A binder at this site had to cover a greasy patch of leucine, isoleucine and aromatic side chains while also satisfying the charged and polar groups around it. Burying hydrocarbon is usually favorable, but taking water away from a polar group is costly unless a new partner replaces it.

The target was a phosphagen kinase C-terminal domain-containing protein from Legionellales, possibly a single domain of it, and the binder was a nanobody. All structures were computer models, and effects on binding were predicted by scoring them, not measured.

Target sequence: MESVVNQIIHYEKQLLAKKDSVAVLINLIDDEFIEYGSNGKIHDKNEAARWLSLEDYSEATGTEFEAKLLVEDVVLLTYLSEMKQNHFSESKFARRISIWRRKNNIWRMVFHQGISLEK

Starting nanobody: EVQLVESGGGLVKPGGSLRLSCAASGFTFSIDEMAWFRQAPGKEREFVSAISWDRSARYADSVKGRFTISRDNAKNSLYLQMNSLRAEDTAVYYCAAEVILFMDMEVDYWGQGTLVTVSS

Predicted structure:
Amino acid sequence: MESVVNQIIHYEKQLLAKKDSVAVLINLIDDEFIEYGSNGKIHDKNEAARWLSLEDYSEATGTEFEAKLLVEDVVLLTYLSEMKQNHFSESKFARRISIWRRKNNIWRMVFHQGISLEK
Amino acid sequence: EVQLVESGGGLVKPGGSLRLSCAASGFTFSIDEMAWFRQAPGKEREFVSAISWDRSARYADSVKGRFTISRDNAKNSLYLQMNSLRAEDTAVYYCAAEVILFMDMEVDYWGQGTLVTVSS
């Protein structure tokens, strides 16, 4: 569904940009959320909430978004990210995977993983 | 409350040595990278050295072979051994910590700095 896909891409971009309030952003995260970070750490929704409340962060953008409706209530999203570092120098690129799930007619991210790329 | 506190700065003659320390407290997350930056009067802050959690280190060309970075992950402490000091190493040295969190977003923390003066 094009409208669902576009909405999920919009939600992912909201999380990347982190310009909305914490209340808005945390509502995009499923209670069963798990992330495997590119540093090998595992993060859950509580970790995401703590991070979303921080004032400073690196800038991130996404391109090459592709979305697949795996089943009626589950979307697989893939994309290329660029994360601009402020003080530790170089921009970093990663291939990212997100799984979004609809529960009670609301889409939330339930899984995320980034794989760092050399460029 | 997250804090980074540098110490060990001072006055030293050219060719001398200093050891800088940085104590990190209040972190509820593992610190992914720690680094030293420096800022000389009237100049922009510049990278000196960084060290990852796994202790792999990198250095600015201007300090390679003279400076050694290290960290103690159990104490959340960062060190910089500075040897063969030169006048151009005179600067305020800042400790920095990077935490990589949700969606690999990076959060940077900074200390207040410690002054190193290399003078005859």

Residues are numbered sequentially along each chain, not by an antibody scheme. Of the nanobody's three binding loops (CDRs), CDR3 supplied most of the starting interface: its Phe102, Met103 and Met105 covered hydrophobic surface, while its Asp104 and Glu106 formed salt bridges. Each candidate was built on, and compared with, the best design so far, called the incumbent.

## Candidate 1: positions 34 and 35

Met34Ile + Ala35Gln, in CDR1, ranked lower than the starting design. Neither original residue had steady contact with the target, and the variant could not be placed with confidence, so the contacts did not explain the loss.

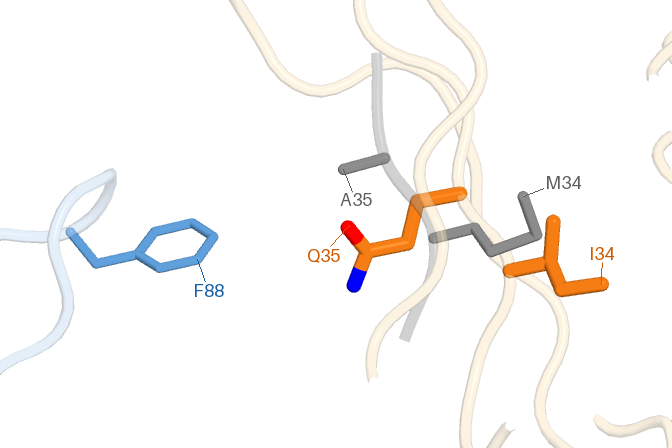
Met34Ile + Ala35Gln is shown with target Phe88, with old side chains gray, new ones orange and target residues blue, as in all the close-ups. Each close-up shows one of several predicted models, with close polar atoms joined by dashes; only those that persist from model to model count as bonds in the text.

## Candidate 2: positions 32 and 33

Another CDR1 pair, Asp32Thr + Glu33Met, was predicted to be deleterious. Binder Asp32 had hydrogen-bonded to target Asn39 and formed a salt bridge with Lys41, whereas binder Glu33 had no steady partner. Neutral threonine cannot form that bridge, a plausible cost, though no reliable structure was available to check.

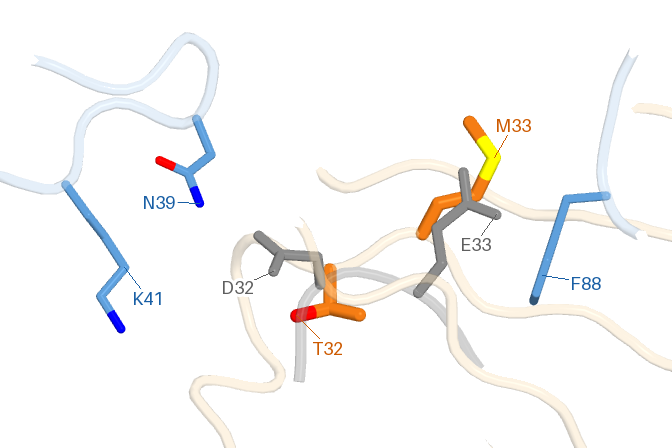
Asp32Thr + Glu33Met is shown with target Asn39, Lys41 and Phe88.

## Candidate 3: positions 102 and 106

In CDR3, Phe102Leu + Glu106Asp was inferior by the score. The phenylalanine had nestled among target Leu15, Ile29, Phe33, Ala48 and Trp51, and the glutamate had reached target Ser58, Met83, Gln85 and Lys92. Leucine may have underfilled the hydrophobic pocket, but both side chains shrank together and the new geometry was uncertain.

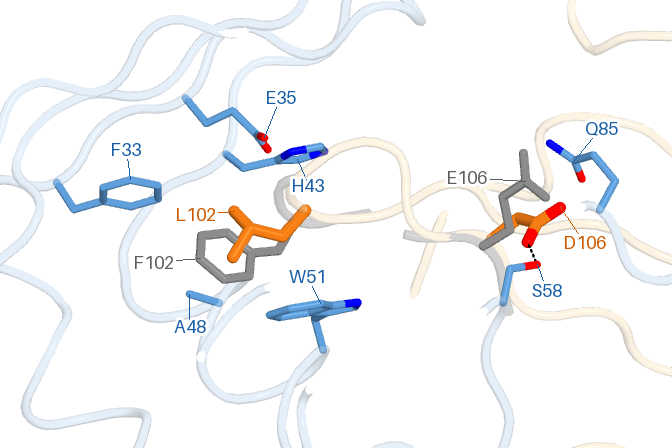
Phe102Leu + Glu106Asp appears with target Phe33, Ala48, Trp51, Ser58 and Gln85.

## Candidate 4: positions 104 and 105

Asp104Ser + Met105Gly, in the middle of CDR3, ranked lower. The aspartate had hydrogen-bonded to target Ser38 and paired with Arg96, and the methionine had rested against target Leu16, Trp51, Ala60 and Met83. No dependable arrangement emerged. Removing a charge while loosening the neighboring backbone may have been too much at once.

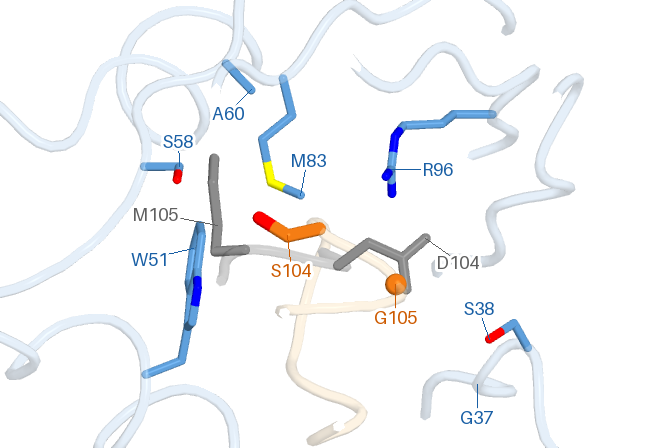
Asp104Ser + Met105Gly is drawn with target Ser38, Trp51, Met83 and Arg96.

## Candidate 5: positions 96 and 100

The prediction for Ala96Phe + Ile100Glu, both in CDR3, was deleterious. The alanine had made no steady contact, and the isoleucine had only grazed target Asn39 and His43. With so little contact to lose and no trustworthy model of the variant, the cause remained open.

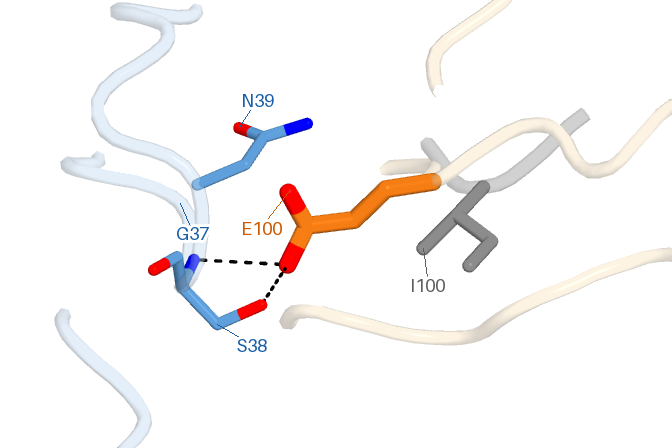
Ile100Glu is shown with target Gly37, Ser38 and Asn39.

## Candidate 6: positions 29 and 102

Phe29Gly + Phe102Tyr, spanning CDR1 and CDR3, was inferior by the score, leaving the starting design as incumbent. Glycine removed a ring that had lain against target Glu47 and Arg50. Tyrosine added a hydroxyl to the ring in the hydrophobic pocket, where a polar group may be hard to satisfy. Either could have hurt, and the complex was not confidently modelled.

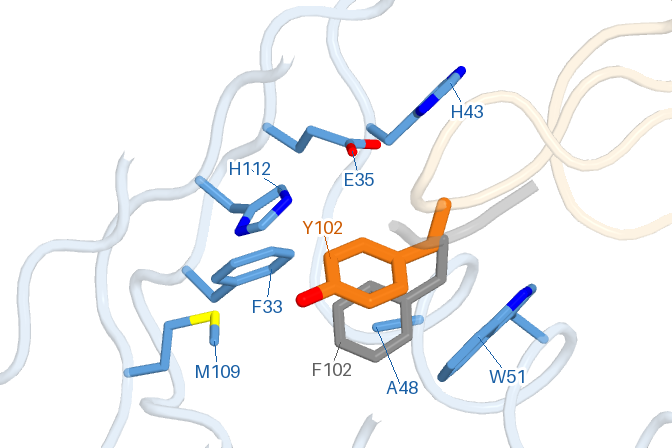
Phe102Tyr appears with target Phe33, Glu35, Ala48, Trp51 and Met109.

## Candidate 7: position 108

Asp108Glu, near the end of CDR3, ranked higher and became the incumbent. Aspartate had only hydrogen-bonded to target His87. Glutamate kept that bond, added others to target Asn86 and the His87 backbone, and packed along Asn86, His87 and Phe88. Elsewhere, binder Glu33 and Ala96 met target Phe88, and binder Glu98 bonded to target Asn86. Since the charge was unchanged, the extra methylene probably helped through a closer fit to this target loop.

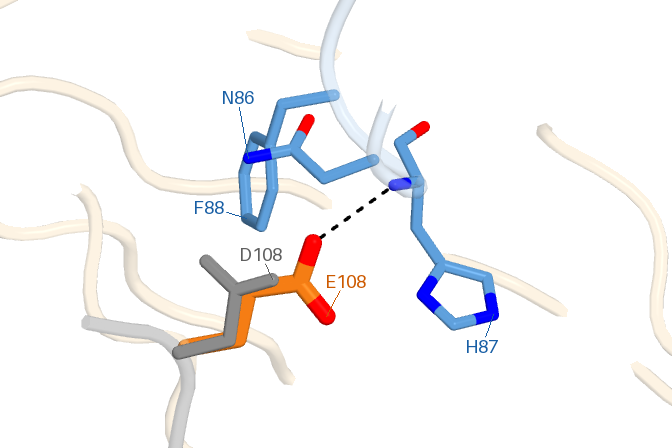
Asp108Glu is shown with target Asn86, His87 and Phe88.

## Candidate 8: positions 32 and 33

Asp32Arg + Glu33Lys reversed two CDR1 charges and ranked far lower. The aspartate had paired with target Lys41, and the glutamate had leaned on target Phe88. Arginine would be expected to turn attraction to that lysine into repulsion, although the variant's placement was too uncertain to confirm it.

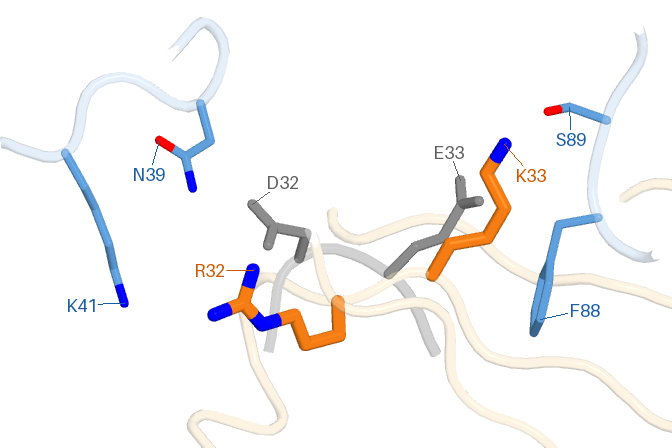
Asp32Arg + Glu33Lys is drawn with target Asn39, Lys41 and Phe88.

## Candidate 9: positions 100 and 107

Ile100Tyr + Val107Trp, in CDR3, was predicted to be strongly deleterious. The isoleucine had skimmed target Asn39, Lys41 and His43, while the valine had sat against target Trp51 and Asp56. Two large rings may have crowded the loop, but no convincing complex was obtained.

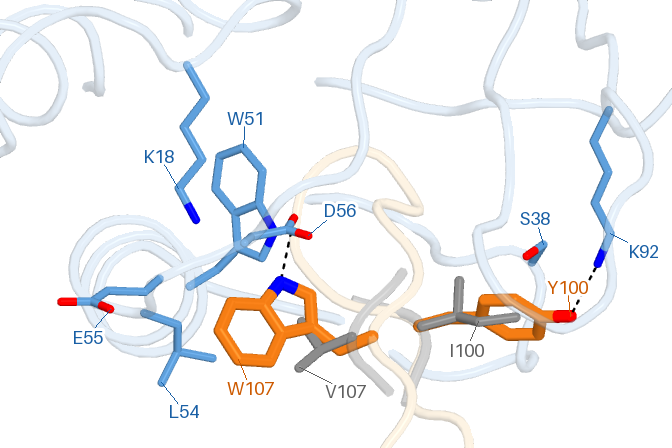
Ile100Tyr + Val107Trp appears with target Ser38, Trp51, Leu54 and Asp56.

## Candidate 10: positions 33 and 101

Glu33Ser + Leu101Gly, in CDR1 and CDR3, was superior by the score, and both substitutions were carried forward. Serine touched target Phe88 as glutamate had. Leucine had packed against target Trp51, whereas glycine only brushed Glu35, His43 and Trp51, and binder Met103 lost contact with target Met109. The contacts alone did not explain the gain. Glycine may have relaxed the CDR3 backbone, or serine may have been easier than a charged group to bury beside an aromatic ring.

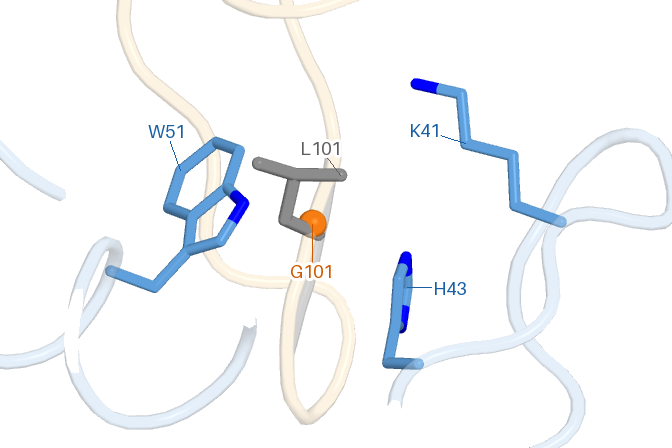
Leu101Gly is shown with target Lys41, His43 and Trp51.

## Candidate 11: positions 100 and 101

The CDR3 pair Ile100Gln + Gly101Pro ranked far lower. Proline gained packing on target Trp51 and a backbone hydrogen bond to His43. However, binder position 100 lost its backbone bond to target Lys41, leaving glutamine scarcely touching His43. Binder Thr28 and Ser30 also lost backbone bonds, to target Arg50 and Lys41 respectively. A reshaped CDR3 may have displaced CDR1, outweighing the local gains.

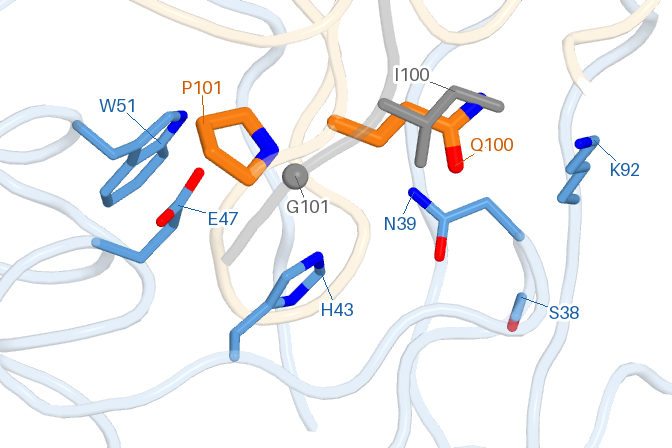
Ile100Gln + Gly101Pro is drawn with target Asn39, His43, Glu47 and Trp51.

## Candidate 12: positions 32 and 98

By the score, Asp32His + Glu98Gln was inferior. In CDR3, glutamine preserved glutamate's contacts with target Asn86 and Phe88. In CDR1, histidine lost the bridge to target Lys41 and hardly reached Asn39. Binder Ile31 picked up contact with that asparagine, but binder Thr28 and Phe29 let go of target Arg50 and Glu47 respectively. This pattern pointed toward position 32 without isolating it.

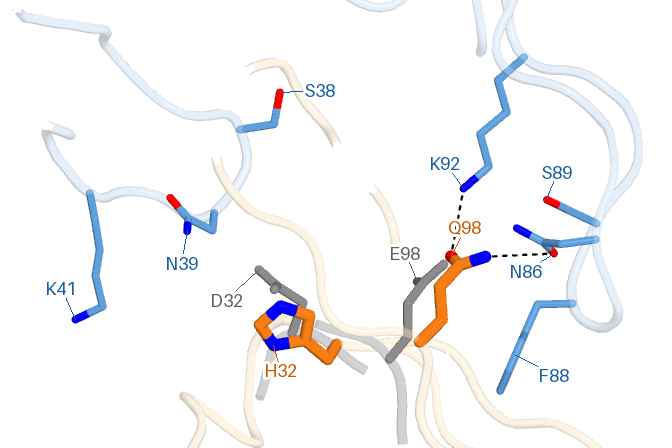
Asp32His + Glu98Gln appears with target Asn39, Lys41, Asn86 and Phe88.

## Candidate 13: position 108

Glu108Ile, in CDR3, was predicted to be neutral, and the incumbent kept its glutamate. Isoleucine gave up the hydrogen bonds and packing with target His87 but still lay against Asn86 and Phe88. Nonpolar contact apparently compensated, suggesting that this position did not require a negative charge.

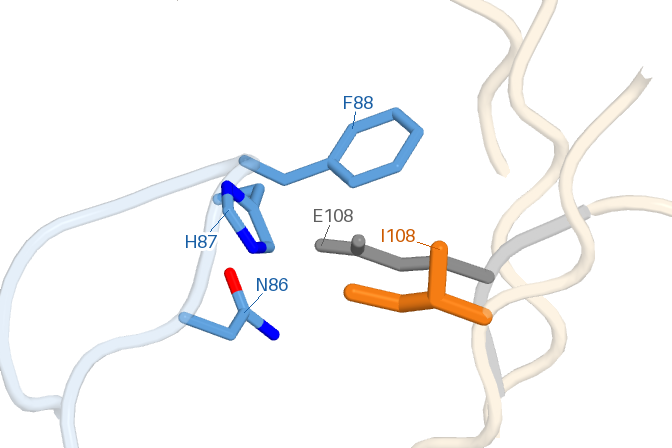
Glu108Ile is shown with target Asn86, His87 and Phe88.

## Candidate 14: position 108

At the same position, Glu108Lys ranked lower. Of glutamate's partners, lysine retained only target Phe88, which binder framework residue Phe37 now also touched. Glutamate and isoleucine had both packed against target Asn86 too, so poorer coverage of the loop was a reasonable explanation, though the positive charge may have contributed.

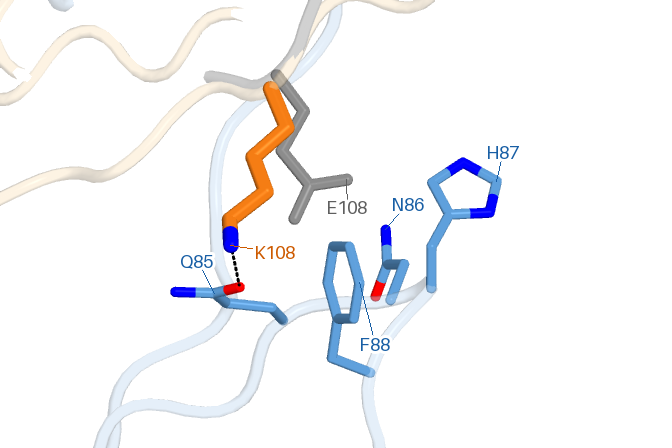
Glu108Lys is drawn with target Gln85, Asn86, His87 and Phe88.

## Candidate 15: positions 101 and 103

Gly101Lys + Met103Ala, in CDR3, was far inferior by the score. The methionine had covered target Leu15, Leu16 and His112, with its backbone bonded to Glu35. Alanine is probably too short for that surface, and lysine added bulk and charge where there had been no side chain. The new contacts could not be reliably assigned.

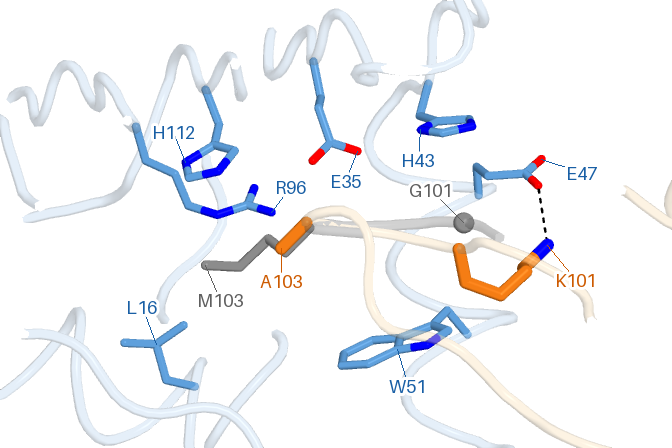
Gly101Lys + Met103Ala appears with target Leu16, Glu35, His43, Trp51 and His112.

## Candidate 16: positions 98 and 107

Glu98Leu + Val107Lys, on the two flanks of CDR3, was predicted to be beneficial and became the incumbent. Leucine dropped glutamate's hydrogen bond to target Asn86 but stayed against Phe88, a natural partner for a hydrocarbon. Valine had touched target Trp51, Asp56 and Tyr57. Lysine instead lay along Trp51, Leu54 and Tyr57 and hydrogen-bonded to the target's Glu55 backbone. Its greasy stem and charged tip plausibly suited this mixed surface, though either substitution could have driven the gain.

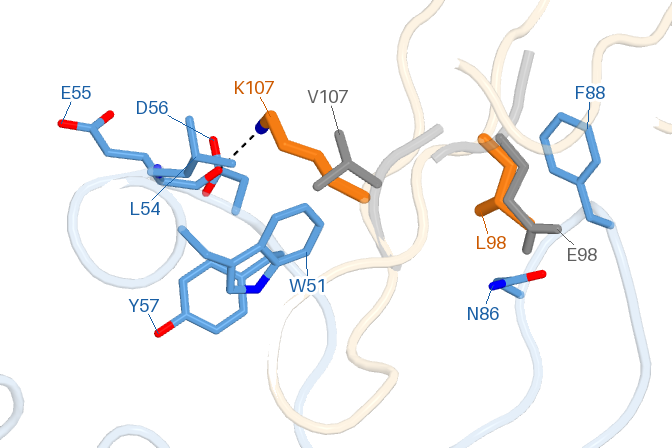
Glu98Leu + Val107Lys is shown with target Trp51, Leu54, Glu55, Tyr57 and Phe88.

## Candidate 17: positions 104 and 106

Asp104Thr + Glu106Phe, in CDR3, ranked about level with the incumbent and was not kept. Threonine lost aspartate's bonds to target Ser38 and held Arg96 by a hydrogen bond in place of a salt bridge. Phenylalanine gave up the bridge to target Lys92 but preserved the backbone bonds to Ser58 and spread over Ser58, Met83, Lys84 and Asn86. Binder Asp32 and Ile100 also picked up target Ser38. The new contacts seemed to offset the lost charge pairs.

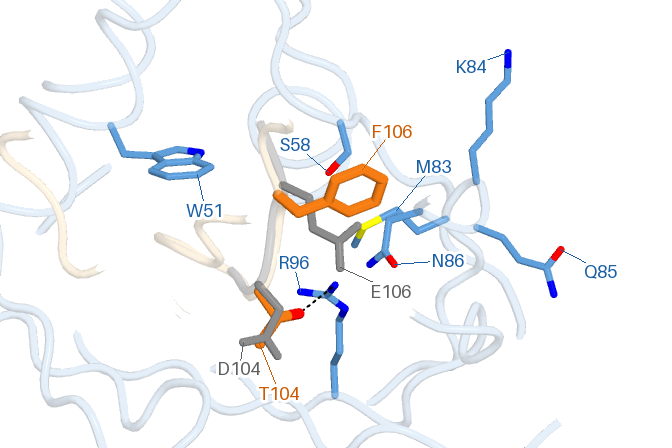
Asp104Thr + Glu106Phe is drawn with target Ser58, Met83, Lys84, Asn86 and Arg96.

## Candidate 18: positions 101 and 104

A strongly deleterious effect was predicted for Gly101Val + Asp104Gln, in CDR3. Valine pressed on target Trp51, which glycine had only skimmed. Glutamine left aspartate's partners, target Ser38 and Arg96, for Gly114. Further along, binder Met105 lost target Trp51, and binder Glu106 lost target Met83 and Lys92. Despite some gains, including a salt bridge from binder Arg58 to target Glu90, the loop appeared to have been unseated.

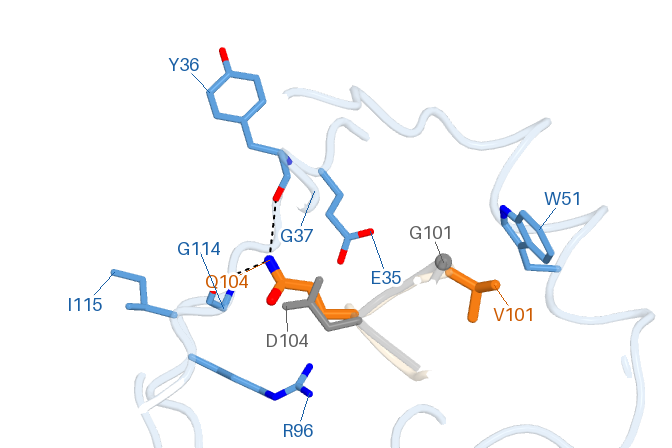
Gly101Val + Asp104Gln appears with target Glu35, Trp51, Arg96 and Gly114.

## Candidate 19: positions 105 and 106

Met105Ser + Glu106Asp shortened two CDR3 side chains, ranked higher and was kept. Methionine had packed against target Leu16, Trp51 and Tyr57, whereas serine hydrogen-bonded to Trp51 and touched Met83. Aspartate lost glutamate's contacts with target Met83 and Lys92, retained the bonds to Ser58 and Asn86, and added a side-chain bond to Ser58. Short polar groups may have paid off because they lose little freedom when fixed in place, but their separate contributions were unresolved.

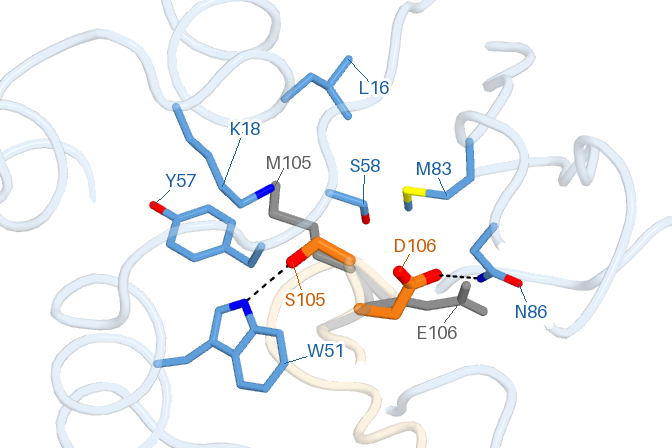
Met105Ser + Glu106Asp is shown with target Trp51, Ser58, Met83 and Asn86.

## What the predictions favored

Candidate 19 was the best overall, ranking far higher than the start, with a confidently predicted interface. It carried Glu33Ser + Glu98Leu + Leu101Gly + Met105Ser + Glu106Asp + Val107Lys + Asp108Glu.

Final nanobody: EVQLVESGGGLVKPGGSLRLSCAASGFTFSIDSMAWFRQAPGKEREFVSAISWDRSARYADSVKGRFTISRDNAKNSLYLQMNSLRAEDTAVYYCAALVIGFMDSDKEYWGQGTLVTVSS

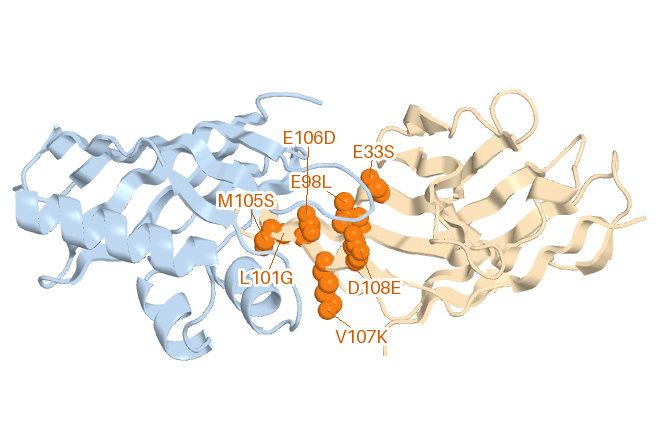
The final complex is shown with the target pale blue, the binder pale orange and side chains that differ from the start as orange spheres.

The predictions favored a hydrophobic center, with binder Phe102 in the pocket around target Phe33 and Trp51, and binder Met103 across target Leu15, Leu16, Met109 and His112. A second patch gathered binder Ser33, Ala35, Ala96 and Leu98 around target Phe88. Beside it, binder position 108 did best with a side chain that packed along the target loop, either glutamate or isoleucine.

Around these patches, the preferred design matched polar groups closely. Binder Asp32 and Asp104 paired with target Lys41 and Arg96, respectively. Binder Ser105 bonded to target Trp51, binder Asp106 to target Ser58, and binder Lys107 to the backbone of target Glu55. Not every salt bridge was needed, since the best design lacked the one to target Lys92.

The cautions came mostly from paired substitutions, so they remained inferences. Every candidate that replaced binder Asp32, Phe102 or Met103 ranked lower, as did lysine at 108 and large aromatics together at 100 and 107. Every candidate that replaced Gly101 ranked far lower, even when it gained local contact. The predictions favored keeping glycine there, next to the phenylalanine and methionine that covered the target's hydrophobic patch.